Mutating a nanobody against a bacteriophage protein

The target was a bacteriophage protein from Burkholderiaceae, or possibly one domain of it: MSRNMATAPLGLRLANWGNAARGVYDRVDAARITKAWETLHPRHRDMLRMVYLWHADREVICRRLHIPRRPAQRFALELAAAHAALARALETGNQDRDFRPPTVDGGD

The starting nanobody, numbered sequentially along its chain, was: EVQLVESGGRLVRTGGSLRLSCAASGFTSSISEIGWFRQAPGKEREVVAAIDWSSGTAWHADSVKGRFTISRDNAKNTVYLQMNSLKPEDTAVYYCAALPSVSSGNPGKLYWGQGTQVTVSS

The two are predicted to dock like this:
């Protein structure tokens, strides 16, 4: 049905994900994003939710996540980190057979 | 703050070719990605091609791979969609959309052009 978006640039996949309330362009891909997003660290989850689902302004996000307004690049770095985390989670989900969650196997 | 103007849509015959243009203006330094979408009558809008603004890396949906090619002219802030081997199923309004960069004030929101009609006759 909508496998077209699985290899699309991540930003467009995230914009599609955020269009859910208005009729997504690709419902299957939005579900893939949600599944991967649910596995992320809470800070990354909150960042992506506020940016793509809530369309919150950068200033609001910085206040809620306690991101310093200076230097101005701090927000962009935090968002880029959230993107990277999601990209990693999507790669793991796409290859389901190789998924190995980081677990409590600290036998040292 | 980013403005997109599509052009080039027209009536063409099956098997024909057509090139669409998307001219970007305004805060173009804040663009992260540009995509081409299409919406046929009675169907949901779908993405057909996309390009990363900084790297120029192109992506094409399976339904158009090998027939459509997205490209960018960095000097003109213009993105193109070359459409070859057109089929009646390609009949749609074609839109370009830009995703702002992560440094934008509202980075998750797409900016849309007005659309250009492509009609492929049998």
């Amino acid at each position: 049905m909508s496998r077209n978006m699985a290899t699309a640039p991540l930003g467009l996949r995230l914009a599609n994900w955020g269009n859910a309330a208005r009729g997504v362009y690709d419902r299957v891909d939005a579900a893939r994003i949600t599944k991967a997003w649910e596995t992320l660290h809470p800070r990354h989850r909150d960042m992506l939710r506020m940016v793509y689902l809530w369309h919150a302004d950068r200033e609001v996000i910085c206040r809620r996540l306690h991101i310093p307004r200076r230097p101005a690049q701090r927000f962009a770095l935090e968002l880029a980190a959230a993107h990277a985390a999601l990209a990693r989670a999507l790669e793991t989900g796409n290859q389901d057979r190789d998924f190995r969650p980081p677990t409590v196997d600290g036998g040292d | 703050e980013v403005q997109l103007v599509e052009s080039g849509g027209r009536l063409v015959r099956t098997g024909g070719s057509l090139r669409l243009s998307c001219a970007a203006s305004g805060f173009t330094s804040s663009i992260s990605e540009i995509g081409w979408f299409r919406q046929a009558p009675g169907k949901e809008r779908e993405v057909v091609a996309a390009i990363d603004w900084s790297s120029g890396t192109a992506w094409h949906a399976d339904s158009v791979k090998g027939r459509f090619t997205i490209s960018r002219d960095n000097a003109k802030n213009t993105v193109y969609l070359q459409m070859n081997s057109l089929k009646p199923e390609d009949t749609a309004v074609y839109y370009c959309a830009a995703l702002p960069s992560v440094s934008s004030g509202n980075p998750g929101k797409l900016y849309w052009g007005q659309g250009t009609q492509v009609t492929v006759s049998s």

Every structure and outcome here came from computation, and no affinity was measured.

The first mutant combined E33→F in the binder's CDR1 with W59→T in CDR2. E33 had rested against target P9 and hydrogen-bonded to the backbone of target L12, while W59 had covered target T7, A8 and P9 and hydrogen-bonded to T7. Carrying both mutations, the modelled complex appeared less stable than with the starting design, which remained the template, the best design so far. The mutant could not be placed reliably. Losing the broad tryptophan ring was a plausible cause, though either mutation could have contributed.

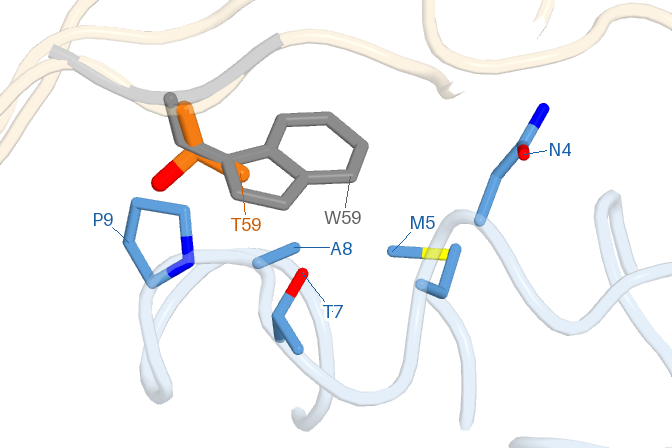
W59→T laid onto the starting pose near target T7, A8 and P9, with the old side chain gray, the new one orange and target residues blue. Dashes in these pictures mark polar contacts in a single prediction; the text goes by what most predictions agree on, which may be fewer bonds.

Next came L99→S in CDR3, where the leucine had leaned on target G11. For this mutant, binding was expected to be far weaker than the template's, and no dependable pose emerged. Glycine leaves an exposed patch on a helix, and serine was probably too small and polar to cover it.

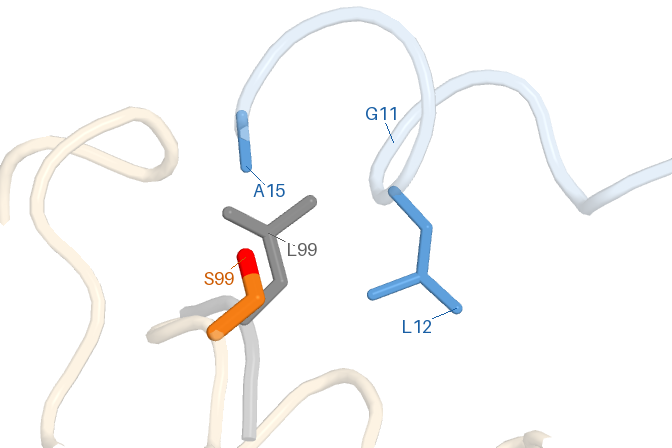
L99→S near target G11, L12 and A15.

S55→E and K109→L changed a CDR2 serine with no consistent target contact and a CDR3 lysine that grazed target H55. The pair left predicted affinity about unchanged, and the template was kept. Glutamate found no lasting partner and leucine only brushed H55, suggesting that neither position bore much load.

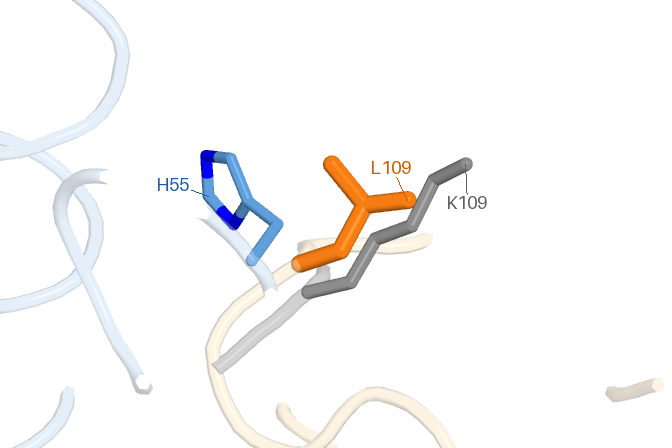
K109→L beside target H55.

K109→Q put a neutral, polar side chain at that same light contact with target H55. Predicted binding held. Glutamine skimmed target N19 as well as H55, so the lysine's charge seemed dispensable, but the mutation was not adopted.

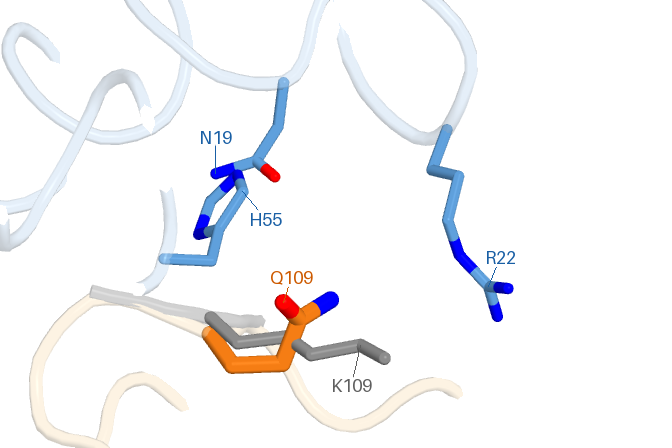
K109→Q near target N19, R22 and H55.

In CDR3, G105→P replaced a glycine whose backbone had hydrogen-bonded to the backbone of target R58. This mutation improved predicted binding and became part of the template. The backbone bond survived, while binder P107 lost its contact with target V51. With no new contact to explain the gain, one possibility was that replacing flexible glycine helped hold the loop in its binding shape.

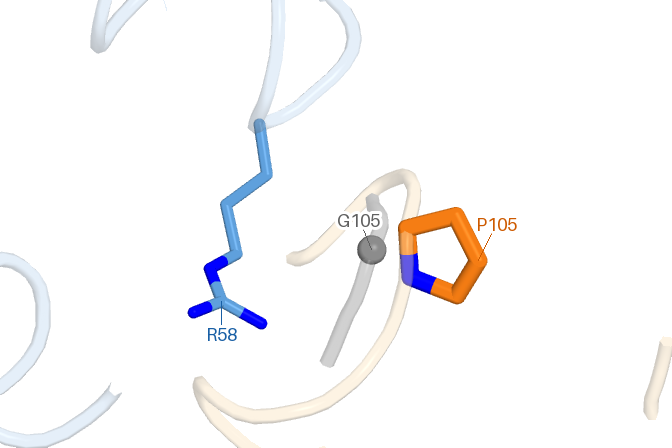
G105→P beside target R58.

L99→Y and N106→S altered the leucine on target G11 and an asparagine that had hydrogen-bonded to the backbone of target H55. With both, the computed complex appeared about as stable as the template's, and neither was kept. Tyrosine spread across target G11, L12 and A15, and serine bonded to target D57. Binder E33 gained backbone partners in target G11 and L12, but binder V47 left target M5 and binder W59 lost contacts with target T7. The gains and losses may have cancelled.

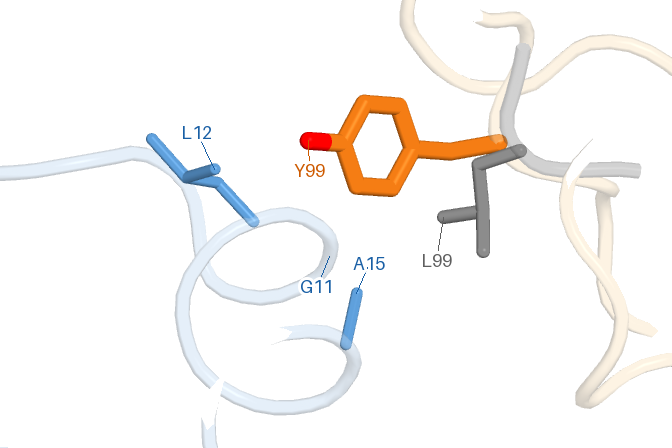
L99→Y near target G11, L12 and A15.

W59→E came with G108→T. The tryptophan had lain across target T7 to P9, and the CDR3 glycine had sat just within reach of target V51, Y52 and H55. Expected binding for this mutant was much weaker than the template's, with no trustworthy pose. Replacing an aromatic surface with a charge could have hurt, as could crowding the glycine's site.

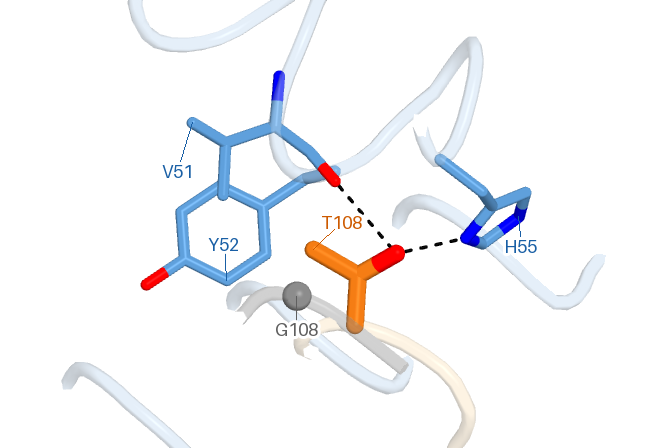
G108→T near target V51, Y52 and H55.

W59→Y and K109→G put a smaller aromatic ring over target T7 to P9 and removed the side chain that grazed target H55. Together they sharply lowered predicted affinity, leaving the binder's position uncertain. Tyrosine may have been a poor match for tryptophan's shape and hydrogen bonding, or glycine may have loosened CDR3.

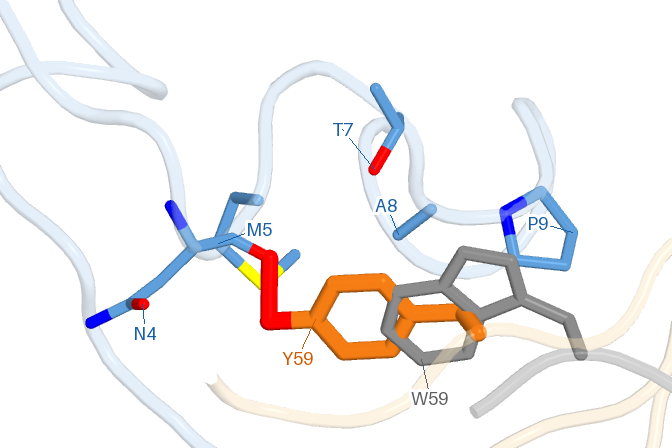
W59→Y near target T7, A8 and P9.

L99→H and L110→F swapped rings in for two CDR3 leucines, which had touched target G11 and A15 respectively. Modelled binding worsened. Yet histidine still met G11, phenylalanine reached target L12 as well as A15, and binder F37 also picked up L12. The contacts did not explain the decline, although partly burying a polar histidine might have carried a cost.

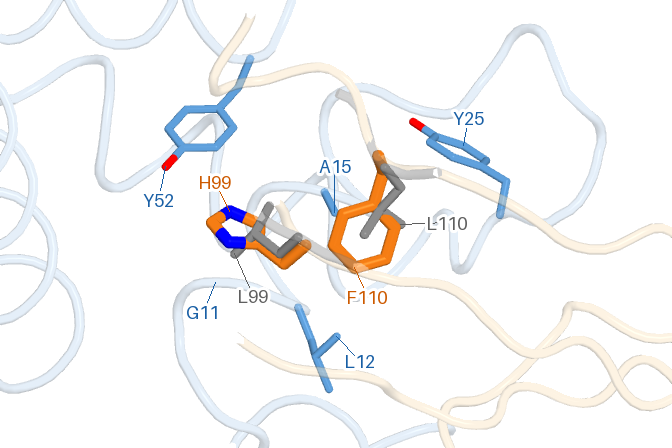
L110→F and L99→H near target G11, L12 and A15.

W59→V and P107→L replaced the tryptophan over target T7 to P9 and a CDR3 proline nestled against target F75. This pair was predicted to weaken binding greatly, and no reliable arrangement was found. Both replacements were hydrophobic, which suggested that shape or rigidity also mattered at one or both sites.

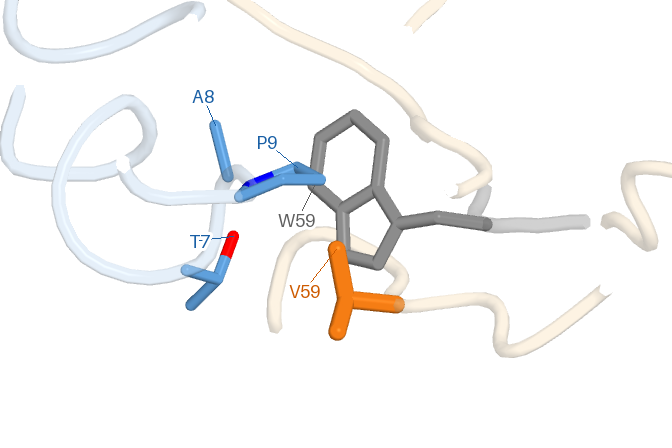
W59→V near target T7, A8 and P9.

S54→A and P105→L changed a CDR2 serine without a regular partner and the proline whose backbone bonded to target R58. Carrying these, the modelled complex looked about as stable as the template's, so the template stayed. Alanine made no persistent contact, leucine kept the backbone bond, and binder A50 settled against target P9. Proline's ring was apparently not essential, perhaps because leucine is also less flexible than glycine.

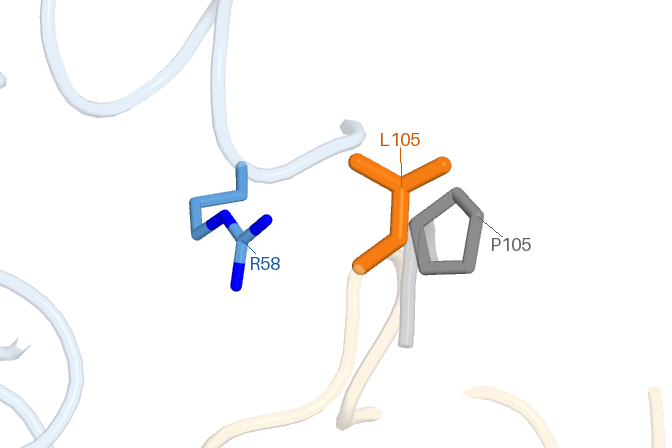
P105→L beside target R58.

S104→E and G108→V both fell in CDR3, where the serine had brushed target R58 and the glycine had lightly met target V51, Y52 and H55. For this mutant, predicted binding was far weaker than the template's. Glutamate can pair with arginine, but there was no credible pose in which to look for a salt bridge. Valine's bulk was a possible cause, though the two effects could not be separated.

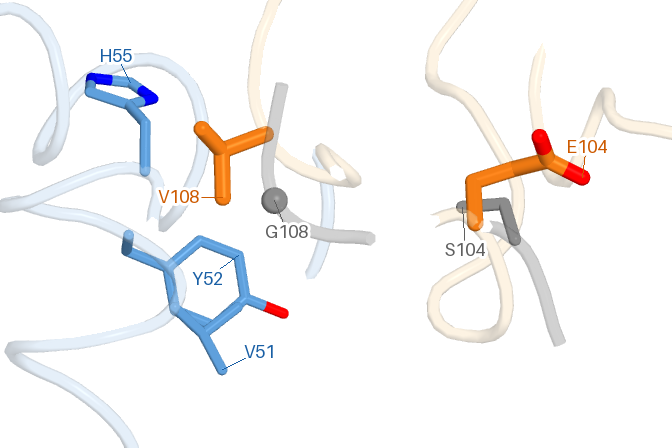
G108→V and S104→E, with target V51, Y52 and H55.

G108→I changed only the glycine beside target V51, Y52 and H55. It lowered computed affinity steeply, and the binder could not be confidently positioned. A branched side chain here was therefore enough to do the damage, probably because the loop ran too close to the target to accommodate it.

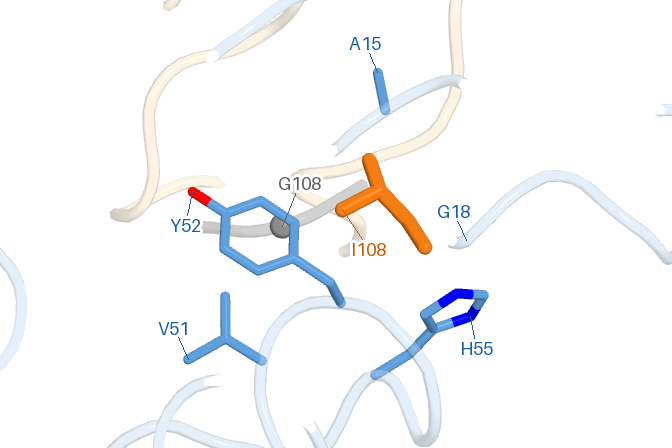
G108→I near target A15, G18, V51, Y52 and H55.

G108→A added just a methyl group at the same faint contact with target V51, Y52 and H55. Predicted binding worsened, though less than with isoleucine. Alanine pressed against V51 and Y52, so the added contact may have been crowding, or the loop may have needed backbone angles that favor glycine.

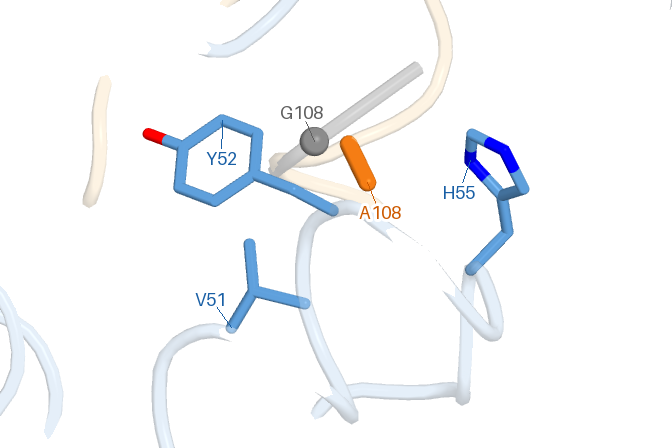
G108→A near target V51, Y52 and H55.

P105→V revisited the binder's backbone link to target R58. This mutation weakened binding in the prediction. The link persisted, and binder A50 and P107 gained contacts with target P9 and V51 respectively, so the contacts offered no explanation. Valine branches closer to the backbone than leucine does, and may have favored a less suitable loop shape.

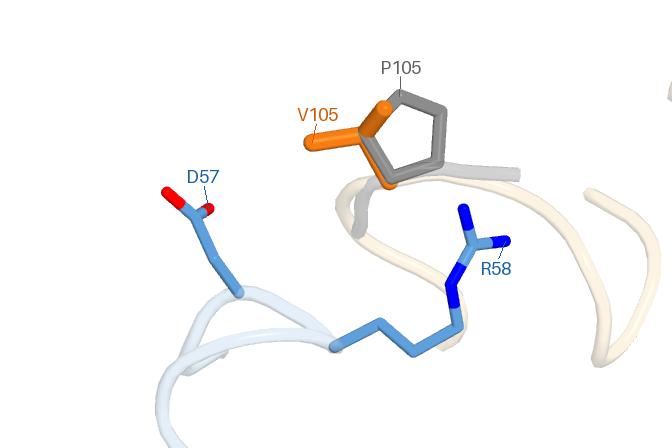
P105→V beside target D57 and R58.

G108→L put leucine in place of the glycine that skirted target V51, Y52 and H55. With it, the predicted complex appeared far less stable than the template's and had no well-defined pose. Moving the branch farther from the backbone had not helped, which pointed to a lack of room.

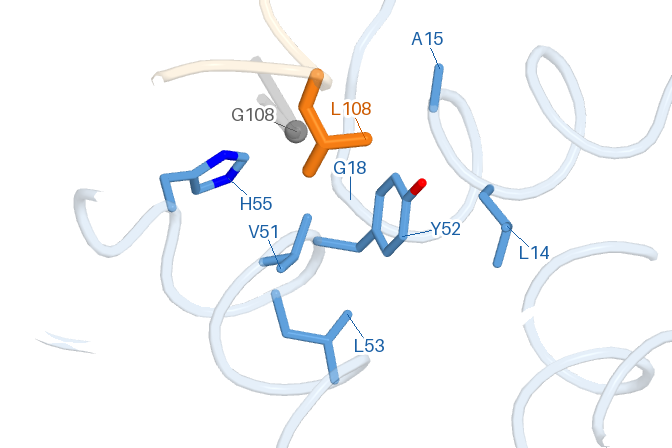
G108→L near target A15, G18, V51, Y52 and H55.

S103→G and N106→R changed two hydrogen-bonding residues in CDR3. The serine's backbone had bonded to target R58, and the asparagine had bonded to the backbone of target H55. For this mutant, binding was expected to be stronger than the template's, and both mutations were carried forward. The new residues made the same bonds, leaving the gain unexplained. Glycine may have eased the turn, or arginine may have suited the negative charge of nearby target D57, though no salt bridge was seen.

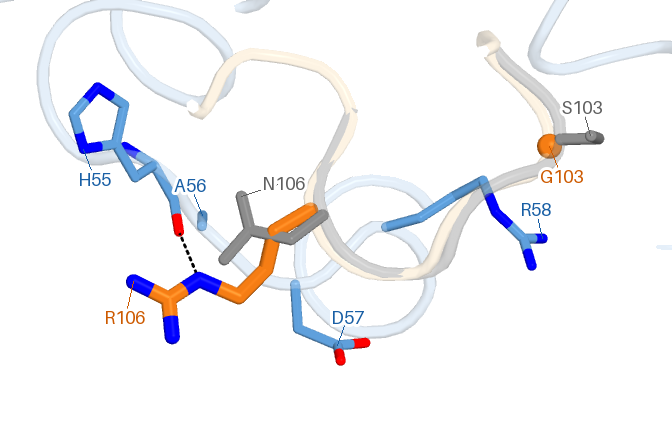
N106→R and S103→G near target H55, A56, D57 and R58.

E33→I and V102→A replaced the glutamate bonded to the backbone of target L12 and a CDR3 valine lying against target F75, A76 and L79. The pair raised predicted affinity and joined the template. Isoleucine traded the hydrogen bond for nonpolar contact with L12, while alanine kept F75 and A76 but gave up L79. Removing a charge from a hydrophobic patch plausibly helped, but neither mutation was tested alone.

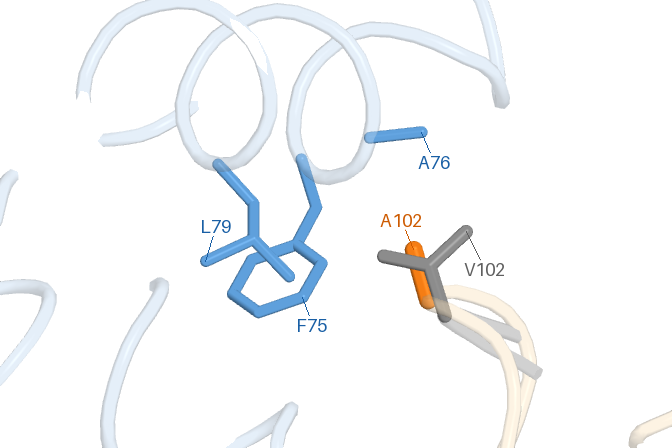
V102→A near target F75, A76 and L79.

L99→Y and P107→I enlarged the binder residues resting on target G11 and F75 respectively. Computed binding worsened greatly, and both were dropped. Tyrosine shifted to target L12 and A15, and isoleucine touched target V51 and F75. Meanwhile binder I33, R45 and A50 lost their respective contacts with target L12, Y25 and P9. Tyrosine had been tolerated earlier, casting suspicion on the loss of proline, but it might also have fitted poorly alongside the binder's new I33.

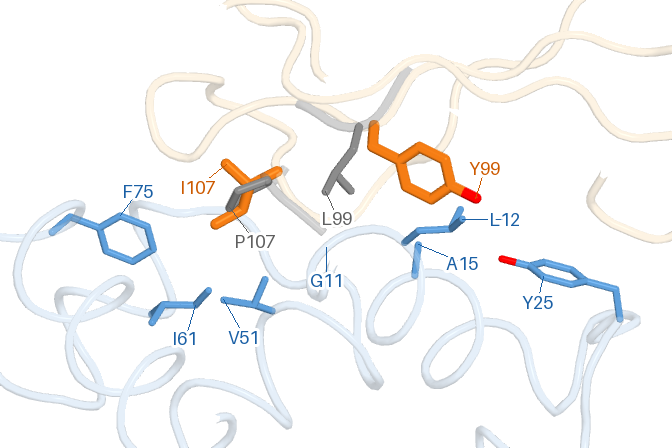
P107→I and L99→Y near target G11, L12, A15, V51 and F75.

The best design overall carried E33→I, V102→A, S103→G, G105→P and N106→R. It was predicted to bind far better than the starting nanobody, with moderate confidence in the modelled interface. Its sequence was: EVQLVESGGRLVRTGGSLRLSCAASGFTSSISIIGWFRQAPGKEREVVAAIDWSSGTAWHADSVKGRFTISRDNAKNTVYLQMNSLKPEDTAVYYCAALPSAGSPRPGKLYWGQGTQVTVSS

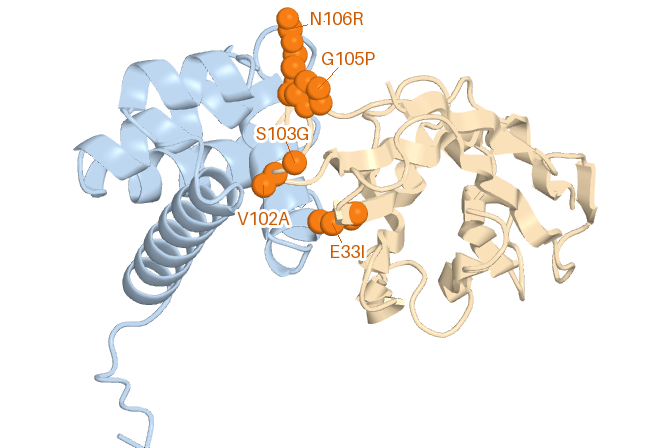
The whole final complex, with the target pale blue, the binder pale orange and side chains that differ from the start as orange spheres.

Against this target, the predictions favored a binder that covered the stretch from target M5 to A15 with hydrophobic side chains. Binder W59 lay over target T7 to P9 and hydrogen-bonded to T7, while binder I33, L99 and L110 met target L12, G11 and A15 respectively. Binder V47 and A50 added contacts with target M5 and P9, and the binder's framework residues F37, R45 and W112 gathered around target Y25.

In CDR3, the predictions seemed to reward loop shape. The backbones of binder G103, S104 and P105 hydrogen-bonded to target R58, with proline or leucine preferred at 105 and arginine at 106 favored together with G103. The binder's compact A102 and P107 sat against target F75, while its positions 54, 55 and 109 tolerated some change.

The clearest things to avoid in the binder were any side chain at 108, serine at 99 and valine at 105. Every mutant that replaced W59 or P107 was also predicted to bind worse, although each carried a second mutation. Extra contacts alone were a poor guide, since several mutants touched more of the target and still lost predicted affinity.